Mutations in a nanobody directed against Caulobacter CheD

The target is CheD from Caulobacter sp., a probable chemoreceptor glutamine deamidase. The site considered here is a largely helical surface that mixes charged and hydrophobic side chains and is bordered by loops, including the C-terminal tail.

Target sequence: MMGQAHAEDSGPAIKVHVTQGESHVSADPQVVMTTVLGSCIAACLRDPTTGIGGMNHFLLPDSGDRKDGGDAVRYGAYAMELLINGLLKKGARRDRLEAKIFGGGKLFDGLSDVGASNAAFAERFLRDEGIPIVSSSTGGLSARRVEFWPASGRVRQRLVAVDNAPAEVRRPTPAVAPTANSGDLELF

The binder is a nanobody of 116 residues, numbered sequentially rather than by an antibody scheme, whose variable loops are called CDR1, CDR2 and CDR3.

Starting sequence: QLQLVESGGGLVQAGGSMRLSCAASGTLFGYEMGWHRQAPGKQRELVAKIYYGSIDYDDSVKGRFTISRDNTKNTVYLQMNSLKVEDTAVYYCAATRVFPDPSDYWGQGTQVTVSS

In silico complex, binder last:
Amino acid sequence: MMGQAHAEDSGPAIKVHVTQGESHVSADPQVVMTTVLGSCIAACLRDPTTGIGGMNHFLLPDSGDRKDGGDAVRYGAYAMELLINGLLKKGARRDRLEAKIFGGGKLFDGLSDVGASNAAFAERFLRDEGIPIVSSSTGGLSARRVEFWPASGRVRQRLVAVDNAPAEVRRPTPAVAPTANSGDLELF
Amino acid sequence: QLQLVESGGGLVQAGGSMRLSCAASGTLFGYEMGWHRQAPGKQRELVAKIYYGSIDYDDSVKGRFTISRDNTKNTVYLQMNSLKVEDTAVYYCAATRVFPDPSDYWGQGTQVTVSS
């Protein structure tokens, strides 16, 4: 047997866990992005030509009494804008982006279906931006463990019973507020 | 450096319809888009604004005006139906962005005149 090592065969994948409110972008074929979803949504966006992909993980905050979604829509759009801007900064092109979306489960945690609202927002956002959803797995009663390989576009999903899911999935926090803190200031 | 150019204004009889267009020189991604108007001797006022599924109208135009946007064409529209003489104004297209840095762009305006 030859004494040469196969350097490409010897290392594990680089795992990046994407938590609520975060996004990550990569073109590295060794990177796999992972997340666990209850009612939250993960959007996996990718430019197939460049192999640049990314994942976010978000939950819309409660819109209170506003029926049009109000500030919740802005928080969700911010999560998507962060991901898309990150992809563009790495060299992805907007007109080539494709999306896969996951999550939006109805976990028994109240009267409203927060998961359906999160999924509906993600679908509306992507449609309005002209980004095709080429694959989706939303709704249902189970949590999801999702793995996404941004360079190849490969996704792997497992359904997880809610009782076996991490605590963060069973009691998610509201979406993280935008970091700019400029919502009170408008330039005219 | 986003530039906005309004078109579609002109003279219309009361009760008529008109569609305004606002063409952007670049992507509308991330912008809240809106129409404002300024009648002679009055302050500029919001008519309608749109940010994904969030749409707001001034009470005076609800049910008569419809804002829409087509990000693939970088264009925003204002469909104005059942026009009234008090809708006479210069109509301005505006693009507002809060993230990552605040920005605010305006078109030059297009005159809408509603005659009785």

All structures and effects on binding are computed, and none has been checked by experiment. The starting design, which serves as the initial running best, has no reliable placement on the target.

The first variant puts tyrosine in place of Phe29 and glutamine in place of Glu32 in CDR1, with isoleucine in place of Tyr52 in CDR2. No contacts can be assigned to the original residues. Following these mutations, the complex shows equally poor predicted binding. Its geometry remains uncertain, and the starting design is retained.

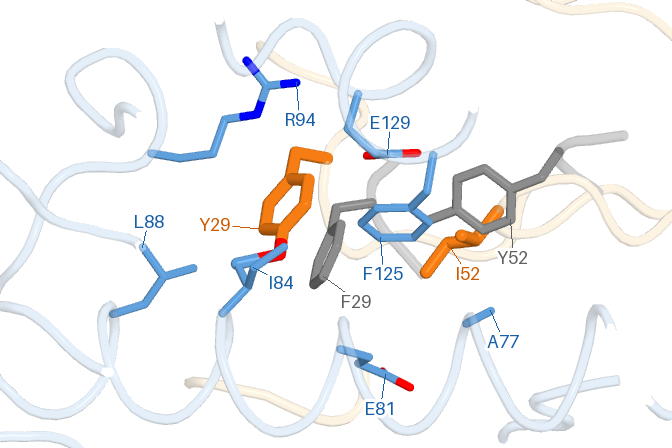
Tyrosine in place of Phe29 and isoleucine in place of Tyr52, with old side chains in gray, new ones in orange and target residues, including Glu81, Phe125 and Glu129, in blue. Here and below, any dashes link polar atoms that lie close in one sampled model; the text follows the consensus of the predictions, so the two can differ.

The second variant has aspartate in place of Thr27 in CDR1 and tryptophan in place of Pro102 in CDR3, both positions without known partners. On this prediction, the pair would make binding no different. The added charge and aromatic bulk leave the nanobody unplaced, and neither is kept.

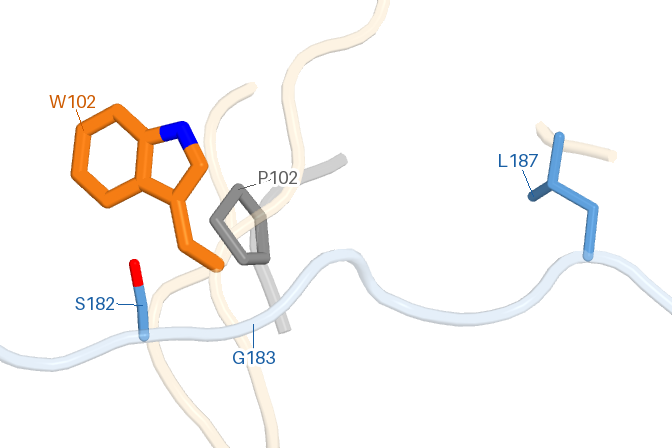
Tryptophan in place of Pro102, with target Ser182, Gly183 and Leu187.

The third variant combines tryptophan in place of Phe29 with two CDR3 mutations, asparagine in place of Phe99 and valine in place of Asp104. The original contacts are again undefined. Its expected affinity is as poor as that of the running best, and no dependable interface emerges.

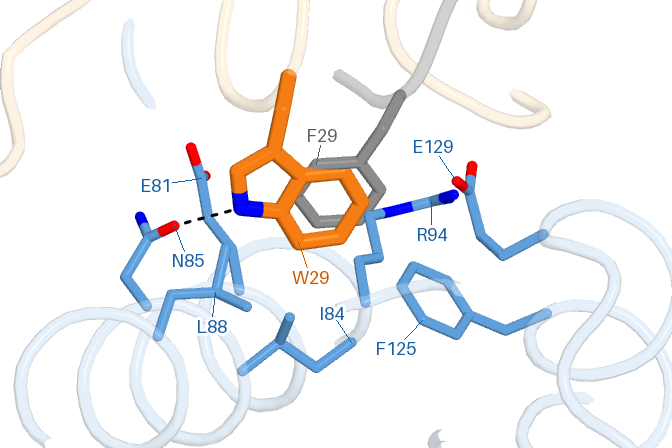
Tryptophan in place of Phe29, with target Ile84, Leu88, Arg94 and Phe125.

The fourth variant, also built on the unplaced starting design, carries arginine in place of Tyr52 and isoleucine in place of Asp104. Modelled with the target, it is seemingly no different as a binder. The shift toward positive charge does not settle its position and is not adopted.

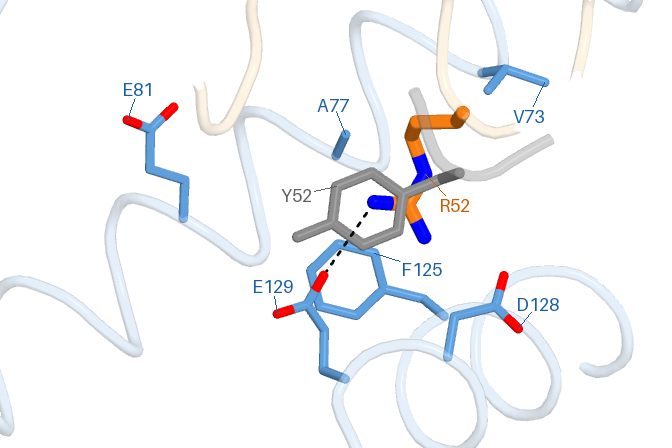
Arginine in place of Tyr52, with target Phe125, Asp128 and Glu129.

The fifth variant has only valine in place of Pro100, a CDR3 residue with no established contacts. This is predicted to leave affinity as poor as before. Removing the proline ring should loosen the backbone, but no trustworthy complex results, and the starting design stands.

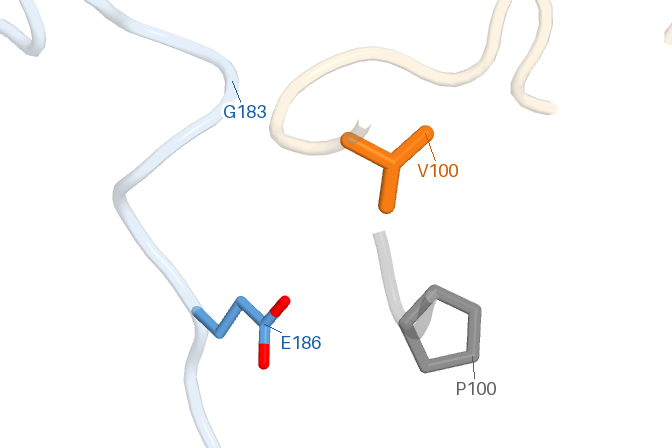
Valine in place of Pro100, with the old binder superimposed on the new pose and target Gly183 and Glu186 shown.

The sixth variant puts phenylalanine in place of Tyr51 in CDR2 and threonine in place of Asp104, neither original residue having defined partners. Relative to the running best, it is predicted to bind far better, and both mutations are carried forward. A credible complex now appears, with Phe51 lying against target Val73, Arg74 and Ala77, whose aliphatic surfaces plausibly suit an aromatic ring. Thr104 has no persistent contact, so any contribution from it is presumably indirect. This comparison cannot divide the credit between them.

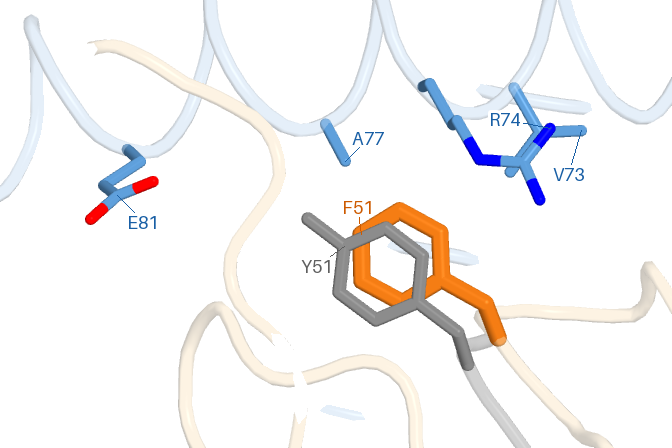
Phenylalanine in place of Tyr51, with target Val73, Arg74, Ala77 and Glu81.

The seventh variant restores tyrosine in place of Phe51, the ring resting on target Val73, Arg74 and Ala77. Following this reversal, the modelled complex probably shows impaired binding, so phenylalanine stays. Tyrosine meets the same three residues, and the backbone of binder Gly30 gains a hydrogen bond to target Glu81, so the contacts do not explain a decline. This variant differs from the start only by Thr104 yet has a defined interface, which suggests that the threonine helps.

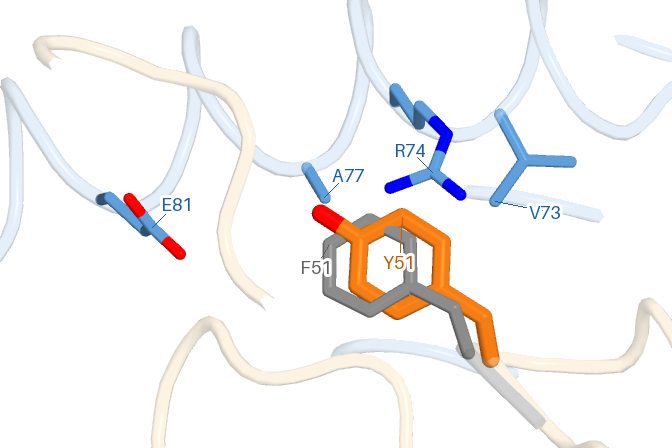
Tyrosine in place of Phe51, with target Val73, Arg74, Ala77 and Glu81.

The eighth variant introduces valine in place of Ser54 and threonine in place of Ile55 in CDR2. The serine grazes target Asp68, Gly70 and Val73, while the isoleucine has no regular partner. On this prediction, the pair would make binding weaker, and it is set aside. Val54 rests against target Asp68 and Val73 and Thr55 brushes Asp68, but binder Phe99 loses its packing on target Arg74. That loss may outweigh the local gains.

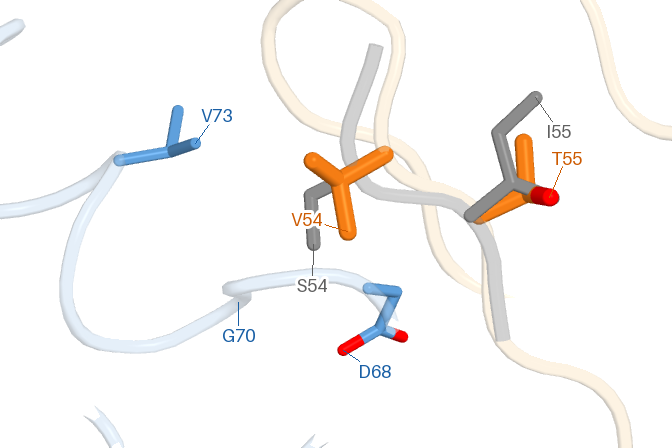
Valine in place of Ser54 and threonine in place of Ile55, with target Asp68, Gly70 and Val73.

The ninth variant has glutamine in place of Arg97 and valine in place of Pro100 in CDR3. The arginine forms a salt bridge with target Glu81, and the proline touches target Leu187. The computed affinity trails that of the running best by a wide margin, and the nanobody can no longer be placed reliably. Neutral glutamine cannot preserve the salt bridge, a plausible cause, although the valine may share responsibility.

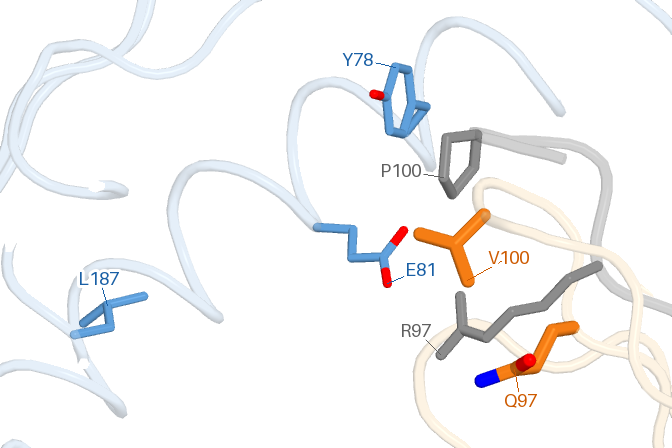
Glutamine in place of Arg97 and valine in place of Pro100, with target Tyr78, Glu81 and Leu187.

The tenth variant combines tyrosine in place of Phe51, valine in place of Ser54 and phenylalanine in place of Pro100. On the target, the outgoing residues respectively cover Val73, Arg74 and Ala77, skim Asp68, Gly70 and Val73, and meet Leu187. Modelled in complex, this variant is seemingly a stronger binder and becomes the running best. Tyr51 hydrogen-bonds to target Glu81, Val54 packs where serine only skimmed, and Phe100 spreads across target Tyr78, Glu81, Leu82 and Leu187. Covering this largely hydrophobic patch is an attractive explanation, since the other two mutations brought no predicted gain in earlier settings, but Phe100 is not tested alone.

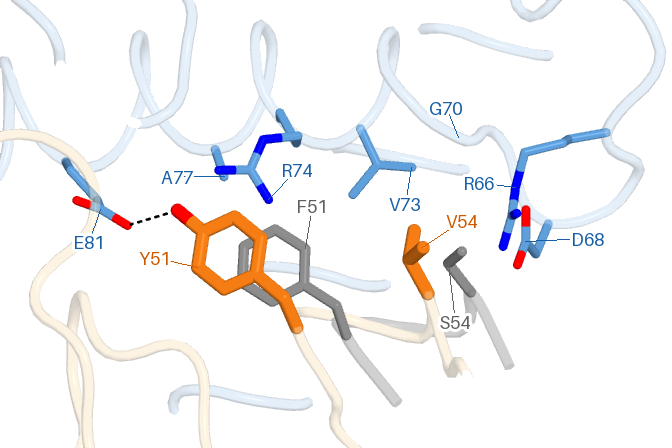
Tyrosine in place of Phe51 and valine in place of Ser54, with target Asp68, Val73, Arg74 and Glu81.

The eleventh variant puts threonine in place of Val98, a CDR3 residue in light contact with target Arg74, Ala180 and Ser182. This is predicted to weaken affinity and is not kept. Thr98 makes hydrogen bonds with target Ala180 and Ser182, but Asn71 in the binder framework trades its bond to target Glu129 for one to the Asp128 backbone, and binder Lys49 approaches the like-charged target Arg74. The new bonds may not repay these shifts and the cost of removing water from a hydroxyl.

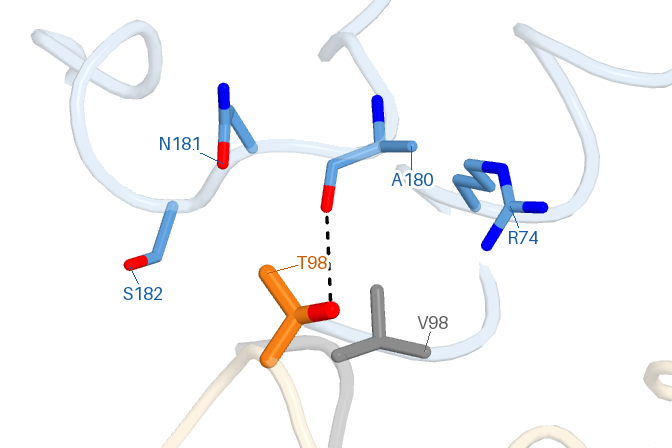
Threonine in place of Val98, with target Arg74, Ala180, Asn181 and Ser182.

The twelfth variant has phenylalanine in place of Tyr31, a CDR1 residue with no lasting target contact. Relative to the running best, it is expected to bind better, and the mutation is retained. Phe31 also stays off the target, so direct contacts do not account for the gain; an effect on the loop's own conformation is possible.

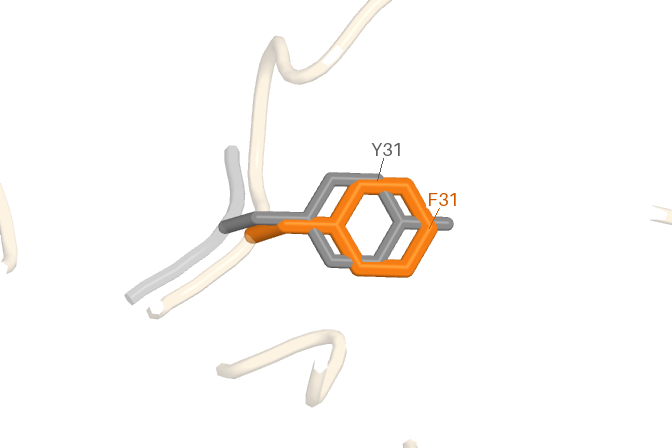
Phenylalanine in place of Tyr31, with no target residue near enough to be drawn.

The thirteenth variant carries phenylalanine in place of Tyr51, valine in place of Phe99 and tyrosine in place of Pro102. Tyr51 bonds to target Glu81, Phe99 lies against target Arg74 and Tyr78, and Pro102 has no stable partner. Following these mutations, the complex shows greatly impaired predicted binding. Val99 touches target Tyr78 and Glu81, and Tyr102 hydrogen-bonds to Tyr78, but the bond from position 51 disappears and binder Phe100 leaves target Tyr78, Glu81 and Leu82. Disrupted aromatic packing is a likely cause, and all three mutations are dropped.

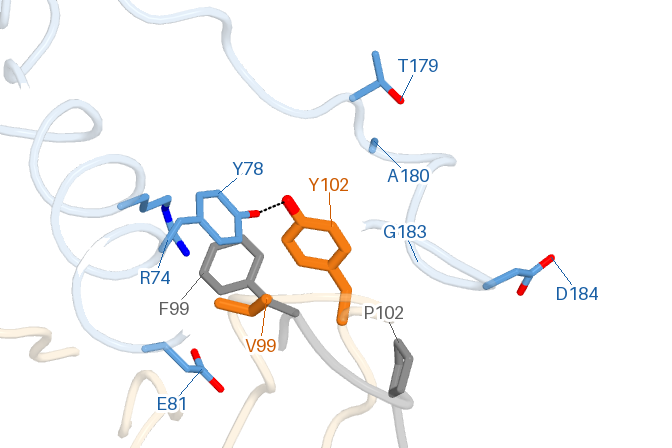
Valine in place of Phe99 and tyrosine in place of Pro102, with target Arg74, Tyr78, Glu81 and Ala180.

The fourteenth variant isolates valine in place of Phe99, the ring adjoining target Arg74 and Tyr78. On this prediction, the mutation alone would make binding far weaker. Valine still reaches Tyr78 but loses Arg74, while binder residues 99 to 101 gain backbone hydrogen bonds to target Ser182. These apparently cannot replace a broad ring spanning two target side chains.

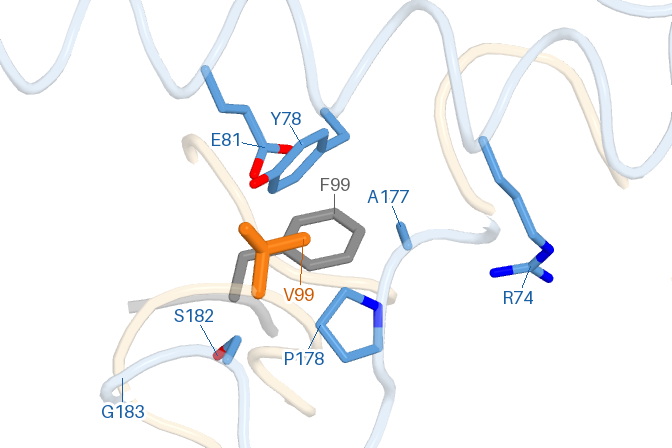
Valine in place of Phe99, with target Arg74, Tyr78 and Ser182.

The best design overall is therefore the twelfth variant, which differs from the start by Phe31, Val54, Phe100 and Thr104. It is predicted to bind far better than the starting design, with moderate confidence in the interface.

Final sequence: QLQLVESGGGLVQAGGSMRLSCAASGTLFGFEMGWHRQAPGKQRELVAKIYYGVIDYDDSVKGRFTISRDNTKNTVYLQMNSLKVEDTAVYYCAATRVFFDPSTYWGQGTQVTVSS

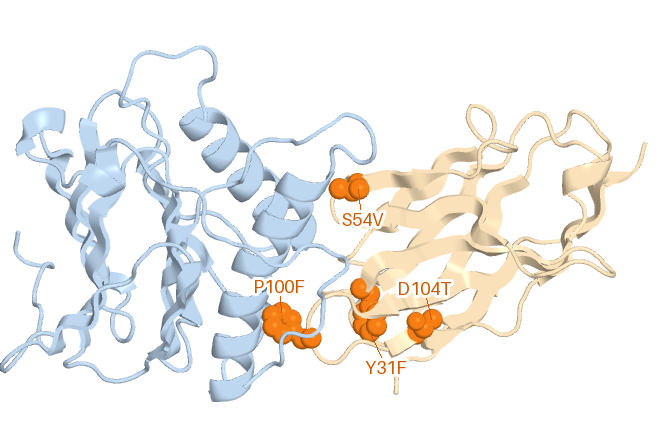
The final complex, with the target in pale blue, the binder in pale orange and side chains that differ from the start as orange spheres.

The predictions favor a binder that covers the target's helices with aromatic rings. Phe99 on target Arg74 and Tyr78 has the most direct support. In the final model, Phe100 covers target Tyr78, Glu81, Leu82 and Leu185, Phe29 lies on the patch around target Ile84, and the smaller Val54 fits against target Gly70 and Val73. Polar links accompany this packing: Glu32 pairs with target Arg74, Tyr52 and Asn71 bond to target Glu129, and Tyr51 bonds to target Glu81, although the preferred ring at position 51 may depend on its neighbors. Away from direct contact, the models favor Phe31 and probably Thr104. They argue against shrinking Phe99 to valine, against pursuing hydrogen bonds to the target's tail at the expense of helical contacts and, less certainly, against neutralizing binder Arg97.